Biochemist: The target is an HTH-like domain-containing protein from Lachnospiraceae.

Target sequence: MEEVFAELHNAYTNLAEGQKSCMICLVSIRNARQIIDSGINLRELLEYSQVPLHYRKEVSLGLNLSKYVKEK

Starting antibody Fv, with each chain numbered sequentially: VH: QVQLQESGPGLVKPSETLSLTCTVSGFFISRSTFSWIRQPPGKGLEWIGYIYYDGNTNFHSPLKSRVTISVDTSKNQFSLKLSSVTAADTAVYYCAKIFRAYEEKGPPVNAFAYWGQGTLVTVSS VL: DIQMTQSPSSLSASVGDRVTITCRASENIGKYLAWYQQKQGKAPKLLLYAVSELYDGVPSRFSGSGSGTDYTLTISSLQPEDFATYFCQHHNDNPVTFGQGTKLEIK

Structure prediction before any mutation:
Amino acid sequence: MEEVFAELHNAYTNLAEGQKSCMICLVSIRNARQIIDSGINLRELLEYSQVPLHYRKEVSLGLNLSKYVKEK
Amino acid sequence: QVQLQESGPGLVKPSETLSLTCTVSGFFISRSTFSWIRQPPGKGLEWIGYIYYDGNTNFHSPLKSRVTISVDTSKNQFSLKLSSVTAADTAVYYCAKIFRAYEEKGPPVNAFAYWGQGTLVTVSS
Amino acid sequence: DIQMTQSPSSLSASVGDRVTITCRASENIGKYLAWYQQKQGKAPKLLLYAVSELYDGVPSRFSGSGSGTDYTLTISSLQPEDFATYFCQHHNDNPVTFGQGTKLEIK
């Protein structure tokens, strides 16, 4: 889970404003199995990643999309 | 799934050291900030101090000279030591985990989202 | 240190009533205010953070408002399980301060 926290943090800190939501969603798709299996609630996921809480919806969207898509 | 539980002696003699341990489960303790809070019987809440996830501490100023808070991540525990106790230190002691809501600007919003059940410590001869 | 003063110190109310509890800070604390509920013999429970944000699982009859130094907790329709003591709390990485509490009793 430490790697997931770092990926989310990097998506938030290293990207321009218009790209953060998309990349946070993509990181959530990429790591969906690990996030779901961990049982972590999304508020804690964002807290431990040091990402603003309002990105919870992008994470939730990514987890839901992971059932239908994967990173190319 | 998040649980905190206080443990330690319920009776401490005056001038001795009060020592409590909080056992934590369901958290990533290396990413969490923890606190001790106390409540004298029939009275309000008094914050004692934090230990931040980076190991830094901050204490309520009147208690600062008598308080130590430490964490043992290998045991999922954090502790309180309060030296030179008097009857005024009789209280229910709570351990708590802080919820930190990060924002685009400014400090995080903090609140005590998870609490132990509390343990009464009586200071008496 | 920032001081938090609650009013009233106690009140009596009936099920179904609208109840308002106030908290005043000694200086501007912005959004760095939380509210807690504590039932007799139990640990406090977080209700609201950032003035008005409901914590997970808290019923929507609880609401918060305020800015600057004056803040309110409102219970829109009081339920039997709401009889408790309520605390406000300030924190923004400075020393933590709790209000003295407001006891809400059955009328």
């Amino acid at each position: 889970m430490e790697e997931v926290f770092a990926e989310l943090h990097n998506a938030y800190t290293n990207l321009a404003e218009g790209q953060k939501s998309c990349m946070i969603c993509l990181v959530s798709i990429r790591n969906a199995r690990q996030i779901i299996d961990s049982g972590i609630n999304l508020r804690e996921l964002l807290e431990y990643s040091q990402v603003p809480l309002h990105y919870r919806k992008e994470v939730s969207l990514g987890l839901n999309l992971s059932k239908y898509v994967k990173e190319k | 799934q998040v649980q905190l539980q206080e443990s330690g002696p319920g009776l401490v003699k005056p001038s001795e050291t009060l020592s409590l341990t909080c056992t934590v489960s369901g958290f990533f303790i290396s990413r969490s900030t923890f606190s001790w809070i106390r409540q004298p019987p029939g009275k309000g809440l008094e914050w004692i101090g934090y230990i931040y996830y980076d190991g830094n501490t901050n204490f309520h100023s009147p208690l600062k000279s008598r308080v130590t808070i430490s964490v043992d991540t290998s045991k999922n525990q954090f502790s309180l030591k309060l030296s030179s106790v008097t009857a005024a230190d009789t209280a229910v002691y709570y351990c708590a985990k802080i919820f930190r809501a990060y924002e685009e600007k400014g400090p995080p919003v903090n609140a005590f989202a998870y609490w132990g059940q509390g343990t009464l410590v009586t200071v008496s001869s | 240190d920032i001081q938090m003063t609650q009013s009233p110190s106690s009140l009596s109310a009936s099920v179904g009533d609208r109840v308002t509890i106030t908290c005043r800070a000694s200086e501007n604390i912005g959004k760095y205010l939380a509210w807690y509920q504590q039932k007799q013999g139990k640990a406090p429970k977080l209700l609201l953070y950032a003035v008005s944000e409901l914590y997970d699982g808290v019923p929507s009859r609880f609401s918060g408002s305020g800015s600057g130094t004056d803040y309110t907790l409102t219970i829109s329709s009081l339920q039997p399980e709401d009889f408790a003591t309520y605390f406000c709390q300030h924190h923004n990485d400075n020393p933590v301060t709790f209000g003295q509490g407001t006891k809400l009793e059955i009328k």

Structural biologist: Every structure and change in binding here is a prediction, not a measurement.

Biochemist: How does a mutant with heavy F99V and light Y49F, D56E and H91I fare?

Structural biologist: It ranks better and becomes the current lead. In CDR-L2, light E56 keeps the salt bridge to target R43, now also lying against it and hydrogen bonding to target N41, perhaps through its longer reach. Light framework position 49 goes from grazing target L53 to resting against both L53 and R43. Heavy V99 in CDR-H3 still meets target R43, while light 91 makes no lasting contact. Light E53 gains a salt bridge to target R56, and heavy K97 loses one to target E47. No single swap can take the credit.

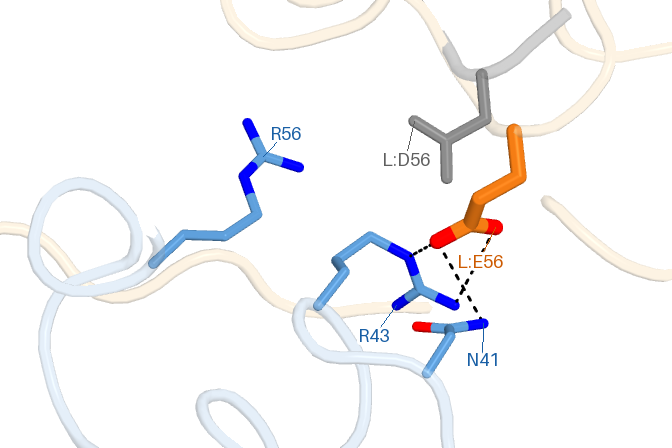
Light D56E with target N41, R43 and R56, the old side chain in gray, the new in orange and target residues in blue. Throughout, dashed lines are the polar contacts of just the one model drawn; the text counts only contacts that most of the models share.

Biochemist: What about heavy S30K, I98L and V99F with light F49Y?

Structural biologist: That set is predicted to be harmless, ranking about the same, so the current lead stays. Heavy 30 remains off the target, heavy 98 still brushes target E47, and heavy 99 still meets target R43. The light chain loses contacts at 49, 53 and 56, but heavy K97 regains its salt bridge and heavy Y114 hydrogen bonds to target R43. Gains and losses may cancel.

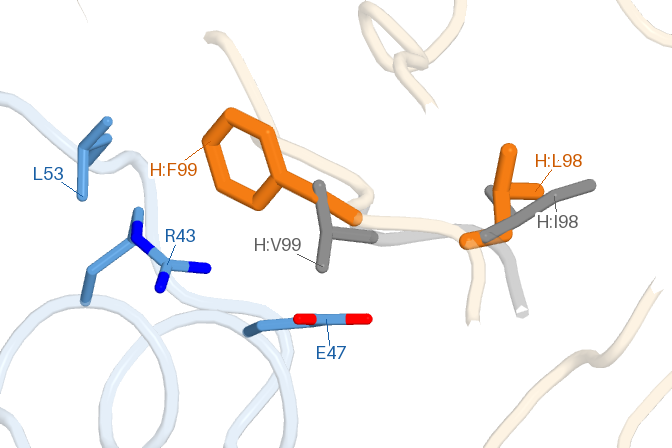
Heavy V99F and I98L with target R43, E47 and L53.

Biochemist: And heavy V99F with light F49Y and E56D?

Structural biologist: This mutant ranks worse. Light D56 forms salt bridges with target R43 and R56, but loses the close fit against R43 and the hydrogen bond to target N41. Light Y49 only skims target L53. The other two swaps are tolerated in the previous mutant, so suspicion falls on the shorter aspartate, although the backgrounds differ.

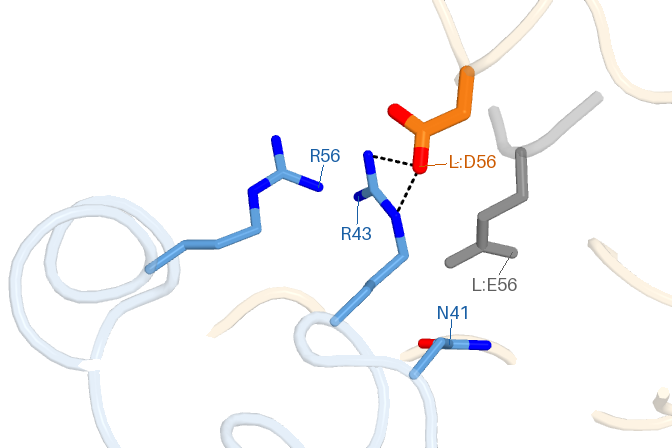
Light E56D with target N41, R43 and R56.

Biochemist: What happens with heavy R31Q, Y102M and E104V plus light F49L?

Structural biologist: It ranks far worse, and the antibody cannot be placed reliably, so its new contacts are unknown. In the current lead, heavy R31 pairs with target E2, heavy Y102 lies against target E47 and Q50, and heavy E104 hydrogen bonds to target Y12, H54 and Y55. Disturbing CDR-H1 and CDR-H3 together probably removes several anchors.

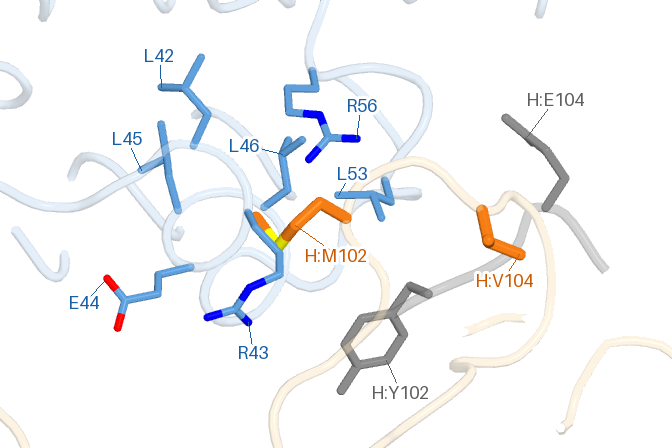
Heavy Y102M and E104V laid onto the earlier pose, with target L42, R43, E44, L45, L46, L53 and R56.

Biochemist: How about heavy R31S with light F49S and E56D?

Structural biologist: The combination is predicted to be very harmful, and no dependable binding arrangement emerges. Heavy R31 offers a charge for target E2 and a long side chain to cover target F5 and Y48, while light F49 offers a ring for target R43 and L53. Serine is probably too small for either job.

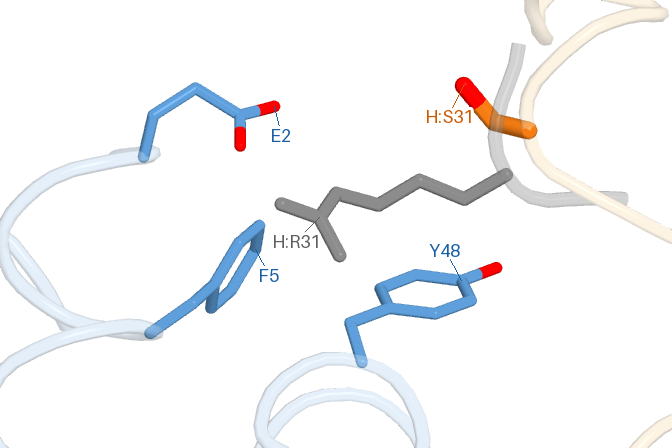
Heavy R31S laid onto the earlier pose, with target E2, F5 and Y48.

Biochemist: What do heavy S30D and S32I with light P95T do?

Structural biologist: They are predicted to be helpful, and all three enter the current lead. None of the old residues holds a steady contact with the target, nor do heavy I32 in CDR-H1 and light T95 in CDR-L3. Heavy D30 even brings a negative charge near target E2, which would normally repel it. The contacts do not explain this gain.

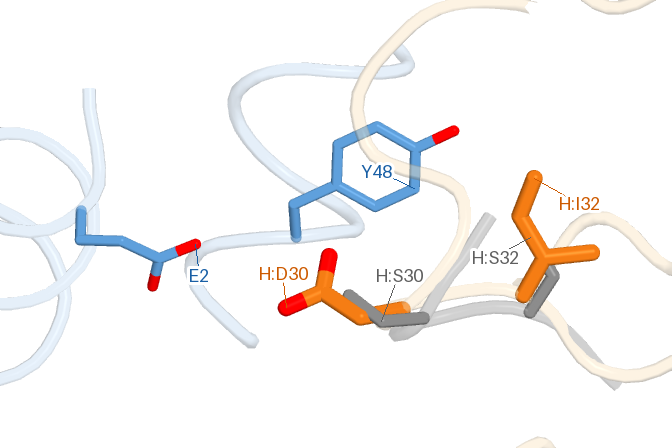
Heavy S30D and S32I with target E2 and Y48.

Biochemist: Suppose the swaps are heavy R31L and E104Q with light F49Y?

Structural biologist: The mutant ranks far worse, with no trustworthy model of the complex. Leucine keeps some of heavy R31's nonpolar bulk but cannot pair with target E2. Glutamine keeps the size of heavy E104 but changes its charge and hydrogen bonding beside target Y12 and H54. Either could matter.

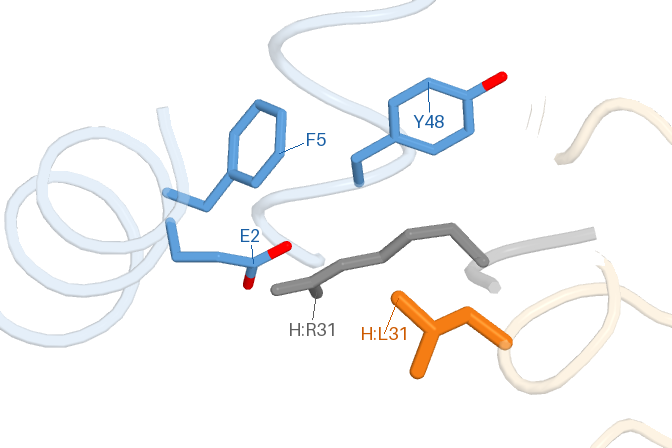
Heavy R31L laid onto the earlier pose, with target E2, F5 and Y48.

Biochemist: And heavy V99F and E103P with light E56D?

Structural biologist: That also ranks far worse. Heavy 99 shifts from target R43 to E47, heavy 103 still only grazes target P52, and light D56 bridges to both target R43 and R56. Meanwhile, heavy Y102 loses its contact with target E47 and its backbone hydrogen bond to target L53, and light F49 leaves L53 too. Proline or the larger ring may reshape CDR-H3, and extra salt bridges apparently do not compensate.

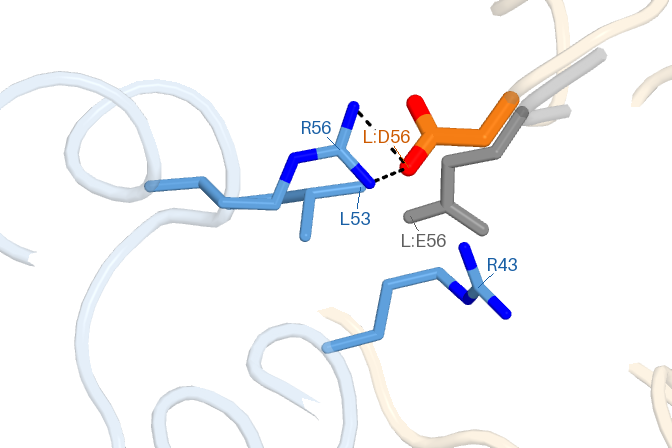
Light E56D with target R43, L53 and R56, the old binder laid onto the new pose.

Biochemist: What does heavy Y102R do alone?

Structural biologist: It is predicted to be very harmful, leaving the antibody's placement uncertain. The tyrosine rests against target E47 and Q50 while its backbone hydrogen bonds to that of target L53. Arginine might seem a natural partner for the nearby glutamate, but the result suggests that the flat ring matters more, perhaps by holding the loop in position.

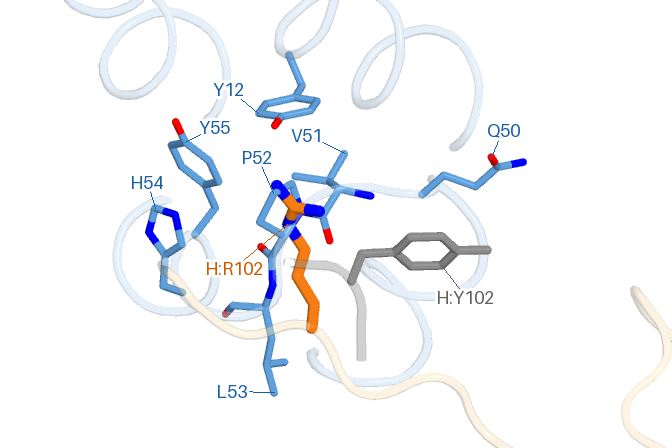
Heavy Y102R laid onto the earlier pose, with target Y12 and Q50 through Y55.

Biochemist: How do heavy R31L and V99P with light Y55D and E56P rank?

Structural biologist: Far worse, and the model is too uncertain to show new contacts. Besides removing heavy R31, the mutant alters three residues around target R43, including its salt bridge partner, light E56. The prolines may also distort their loops, but these effects cannot be separated.

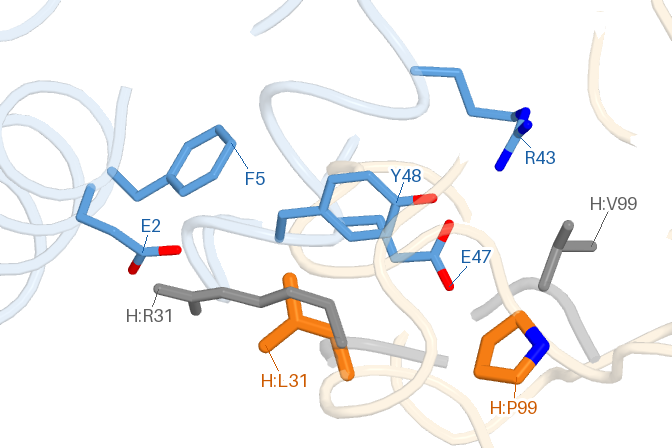
Heavy R31L and V99P laid onto the earlier pose, with target E2, F5, R43, E47 and Y48.

Biochemist: What about heavy R31N, I32L and K97R with light Y55H?

Structural biologist: This one ranks far worse too, without a settled binding mode. In the current lead, heavy I32 has no lasting contact, heavy K97 sits near the like charge of target R43, and light Y55 only brushes that arginine. Heavy R31 has the most to lose, so its replacement is the likeliest cause, though it is not isolated.

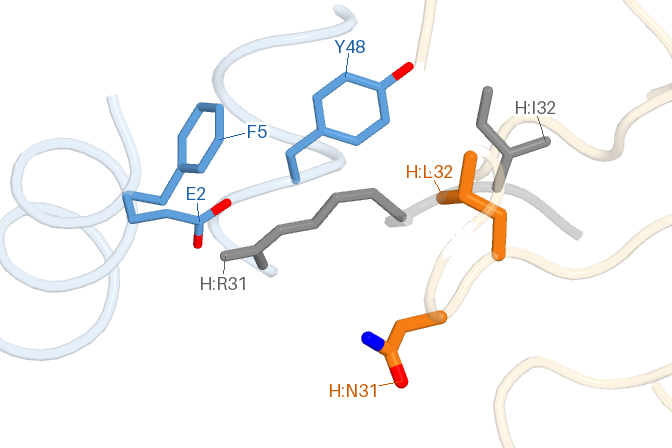
Heavy R31N and I32L laid onto the earlier pose, with target E2, F5 and Y48.

Biochemist: And heavy E104L by itself?

Structural biologist: The swap is predicted to be very harmful, and the complex can no longer be modelled with confidence. The glutamate hydrogen bonds to target Y12, H54 and Y55 and nestles against target P52. Leucine removes a possible repulsion from target E17, but its side chain cannot hydrogen bond. The polar network appears to be worth more than that relief.

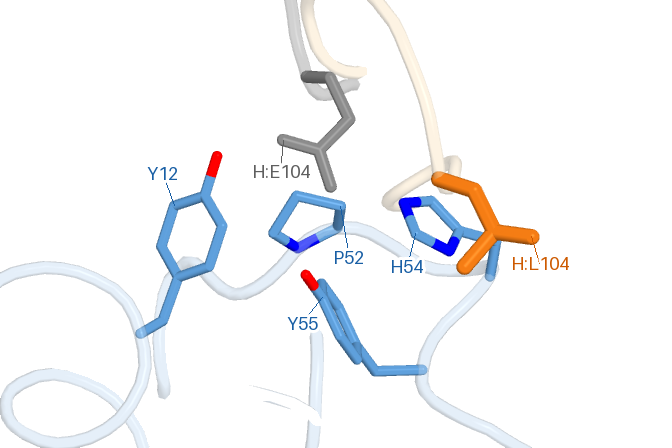
Heavy E104L laid onto the earlier pose, with target Y12, P52, H54 and Y55.

Biochemist: What does heavy I98N do by itself?

Structural biologist: It ranks better and is carried into the current lead. Both residues merely skim target E47, and the gains appear elsewhere: heavy I32 settles against target Y48, heavy K97 forms a salt bridge with target E44, and light E56 fits against target N41. The effect is probably indirect, perhaps an adjustment at the base of CDR-H3.

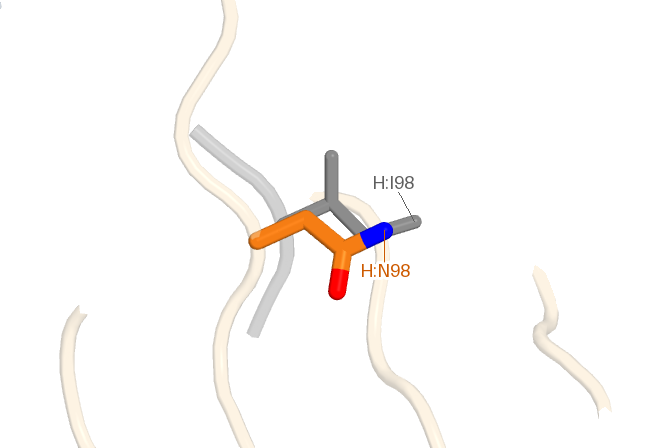
Heavy I98N, with no target residue close enough to be drawn.

Biochemist: How does heavy V99Y with light F49Y and E56D compare?

Structural biologist: It ranks far worse, although both new tyrosines hydrogen bond to target R43. Light D56 bridges to target R43 and R56 but gives up target N41. Heavy K97 switches from target E44 to E47, and heavy R100 no longer lies against E47. The new bonds may come at the expense of the overall fit.

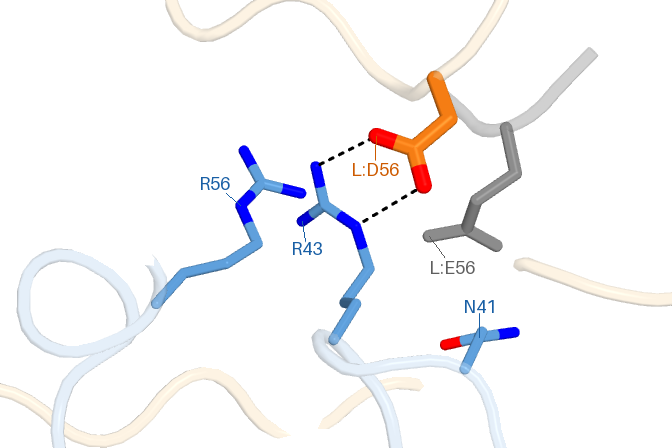
Light E56D with target N41, R43 and R56.

Biochemist: What about heavy V99F and R100N with light F49Y?

Structural biologist: Together they are predicted to be very harmful, with no reliable placement on the target. In the current lead, heavy R100 lies along target E47 and hydrogen bonds to it through the backbone. Asparagine could keep a backbone bond but is shorter and uncharged. That makes it a suspect, since the other two swaps are tolerated in one earlier background.

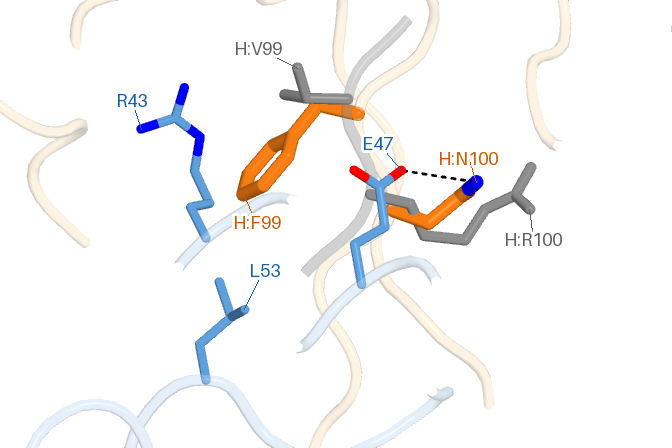
Heavy R100N and V99F with target R43, E47 and L53.

Biochemist: And heavy F28L, D30N and E104K with light F49L?

Structural biologist: The mutant ranks far worse, and its contacts cannot be read with confidence. Heavy F28 normally fills a hydrophobic patch of target M1, F5, I40 and Y48, which leucine may cover less well. Lysine at heavy 104 could attract target E17, but cannot accept hydrogen bonds as glutamate does. Losing the light F49 ring may add to the cost.

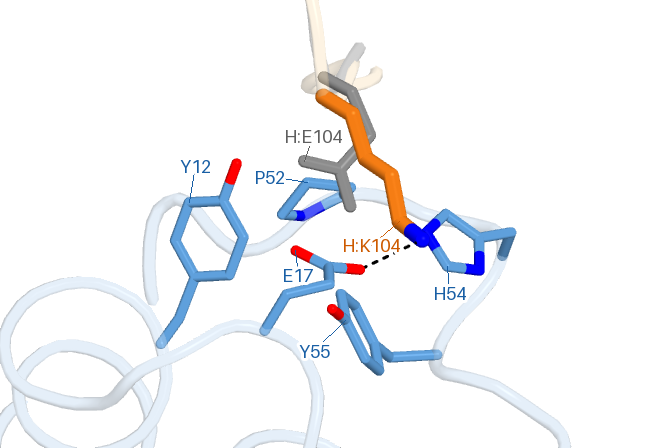
Heavy E104K with target Y12, E17, P52, H54 and Y55.

Biochemist: What happens with heavy I29F and D54N plus light N92F?

Structural biologist: It ranks worse. These positions, in CDR-H1, CDR-H2 and CDR-L3, make no steady target contact before or after. However, heavy F28 loses touch with target F5, and heavy K97 loses its salt bridge to target E44. The larger ring at heavy 29 may displace its neighbour, though the other swaps could contribute.

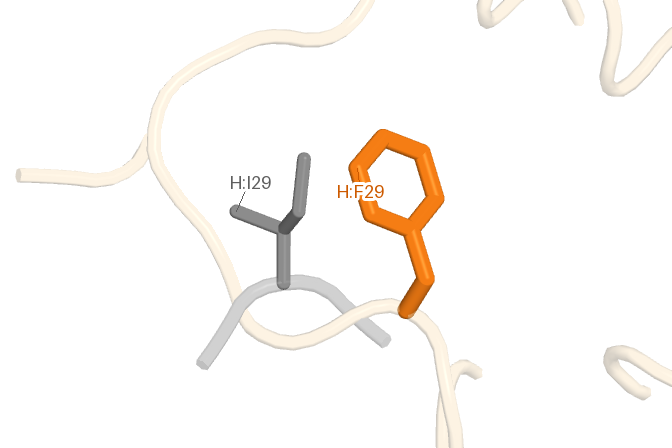
Heavy I29F, with no target residue near enough to be drawn.

Biochemist: Which design is best overall?

Structural biologist: The current lead, carrying heavy S30D, S32I, I98N and F99V with light Y49F, D56E, H91I and P95T. It ranks far better than the start, and its predicted interface is moderately confident.

Final sequence: VH: QVQLQESGPGLVKPSETLSLTCTVSGFFIDRITFSWIRQPPGKGLEWIGYIYYDGNTNFHSPLKSRVTISVDTSKNQFSLKLSSVTAADTAVYYCAKNVRAYEEKGPPVNAFAYWGQGTLVTVSS VL: DIQMTQSPSSLSASVGDRVTITCRASENIGKYLAWYQQKQGKAPKLLLFAVSELYEGVPSRFSGSGSGTDYTLTISSLQPEDFATYFCQHINDNTVTFGQGTKLEIK

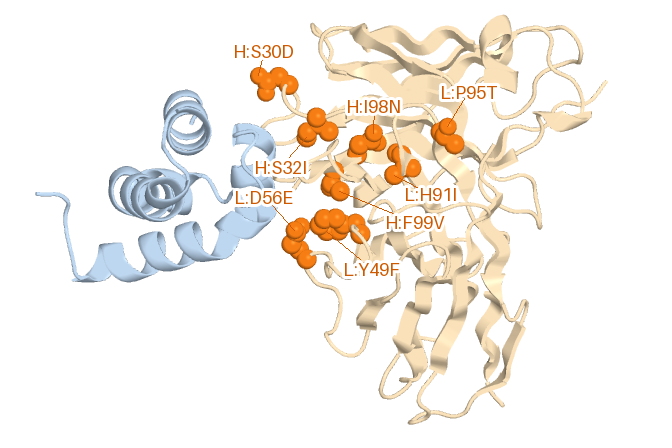
The whole final complex, with the target pale blue, the binder pale orange and side chains that differ from the start as orange spheres.

Biochemist: So what does this target want from a binder?

Structural biologist: The predictions favor three contact regions. In CDR-H3, they favor a tyrosine at heavy 102 against target E47 and Q50, and a hydrogen bonding glutamate at heavy 104 for target Y12, H54 and Y55. Single swaps support both, while the case for the long arginine at heavy 100 is less direct.

In CDR-H1, they favor an aromatic heavy 28 on the hydrophobic patch and an arginine at heavy 31 spanning target E2, F5 and Y48. Around target R43, they favor a compact valine at heavy 99, phenylalanine at light 49, and a glutamate at light 56 long enough to reach target N41. Both regions' preferences rest on combined swaps. At the edge of the interface, asparagine is favored over isoleucine at heavy 98, apparently for indirect reasons.

The predictions argue against replacing heavy R31, Y102 or E104, shortening light E56, or, more tentatively, adding prolines to CDR-H3. An extra salt bridge or hydrogen bond is no assurance of better predicted binding when the surrounding fit is lost.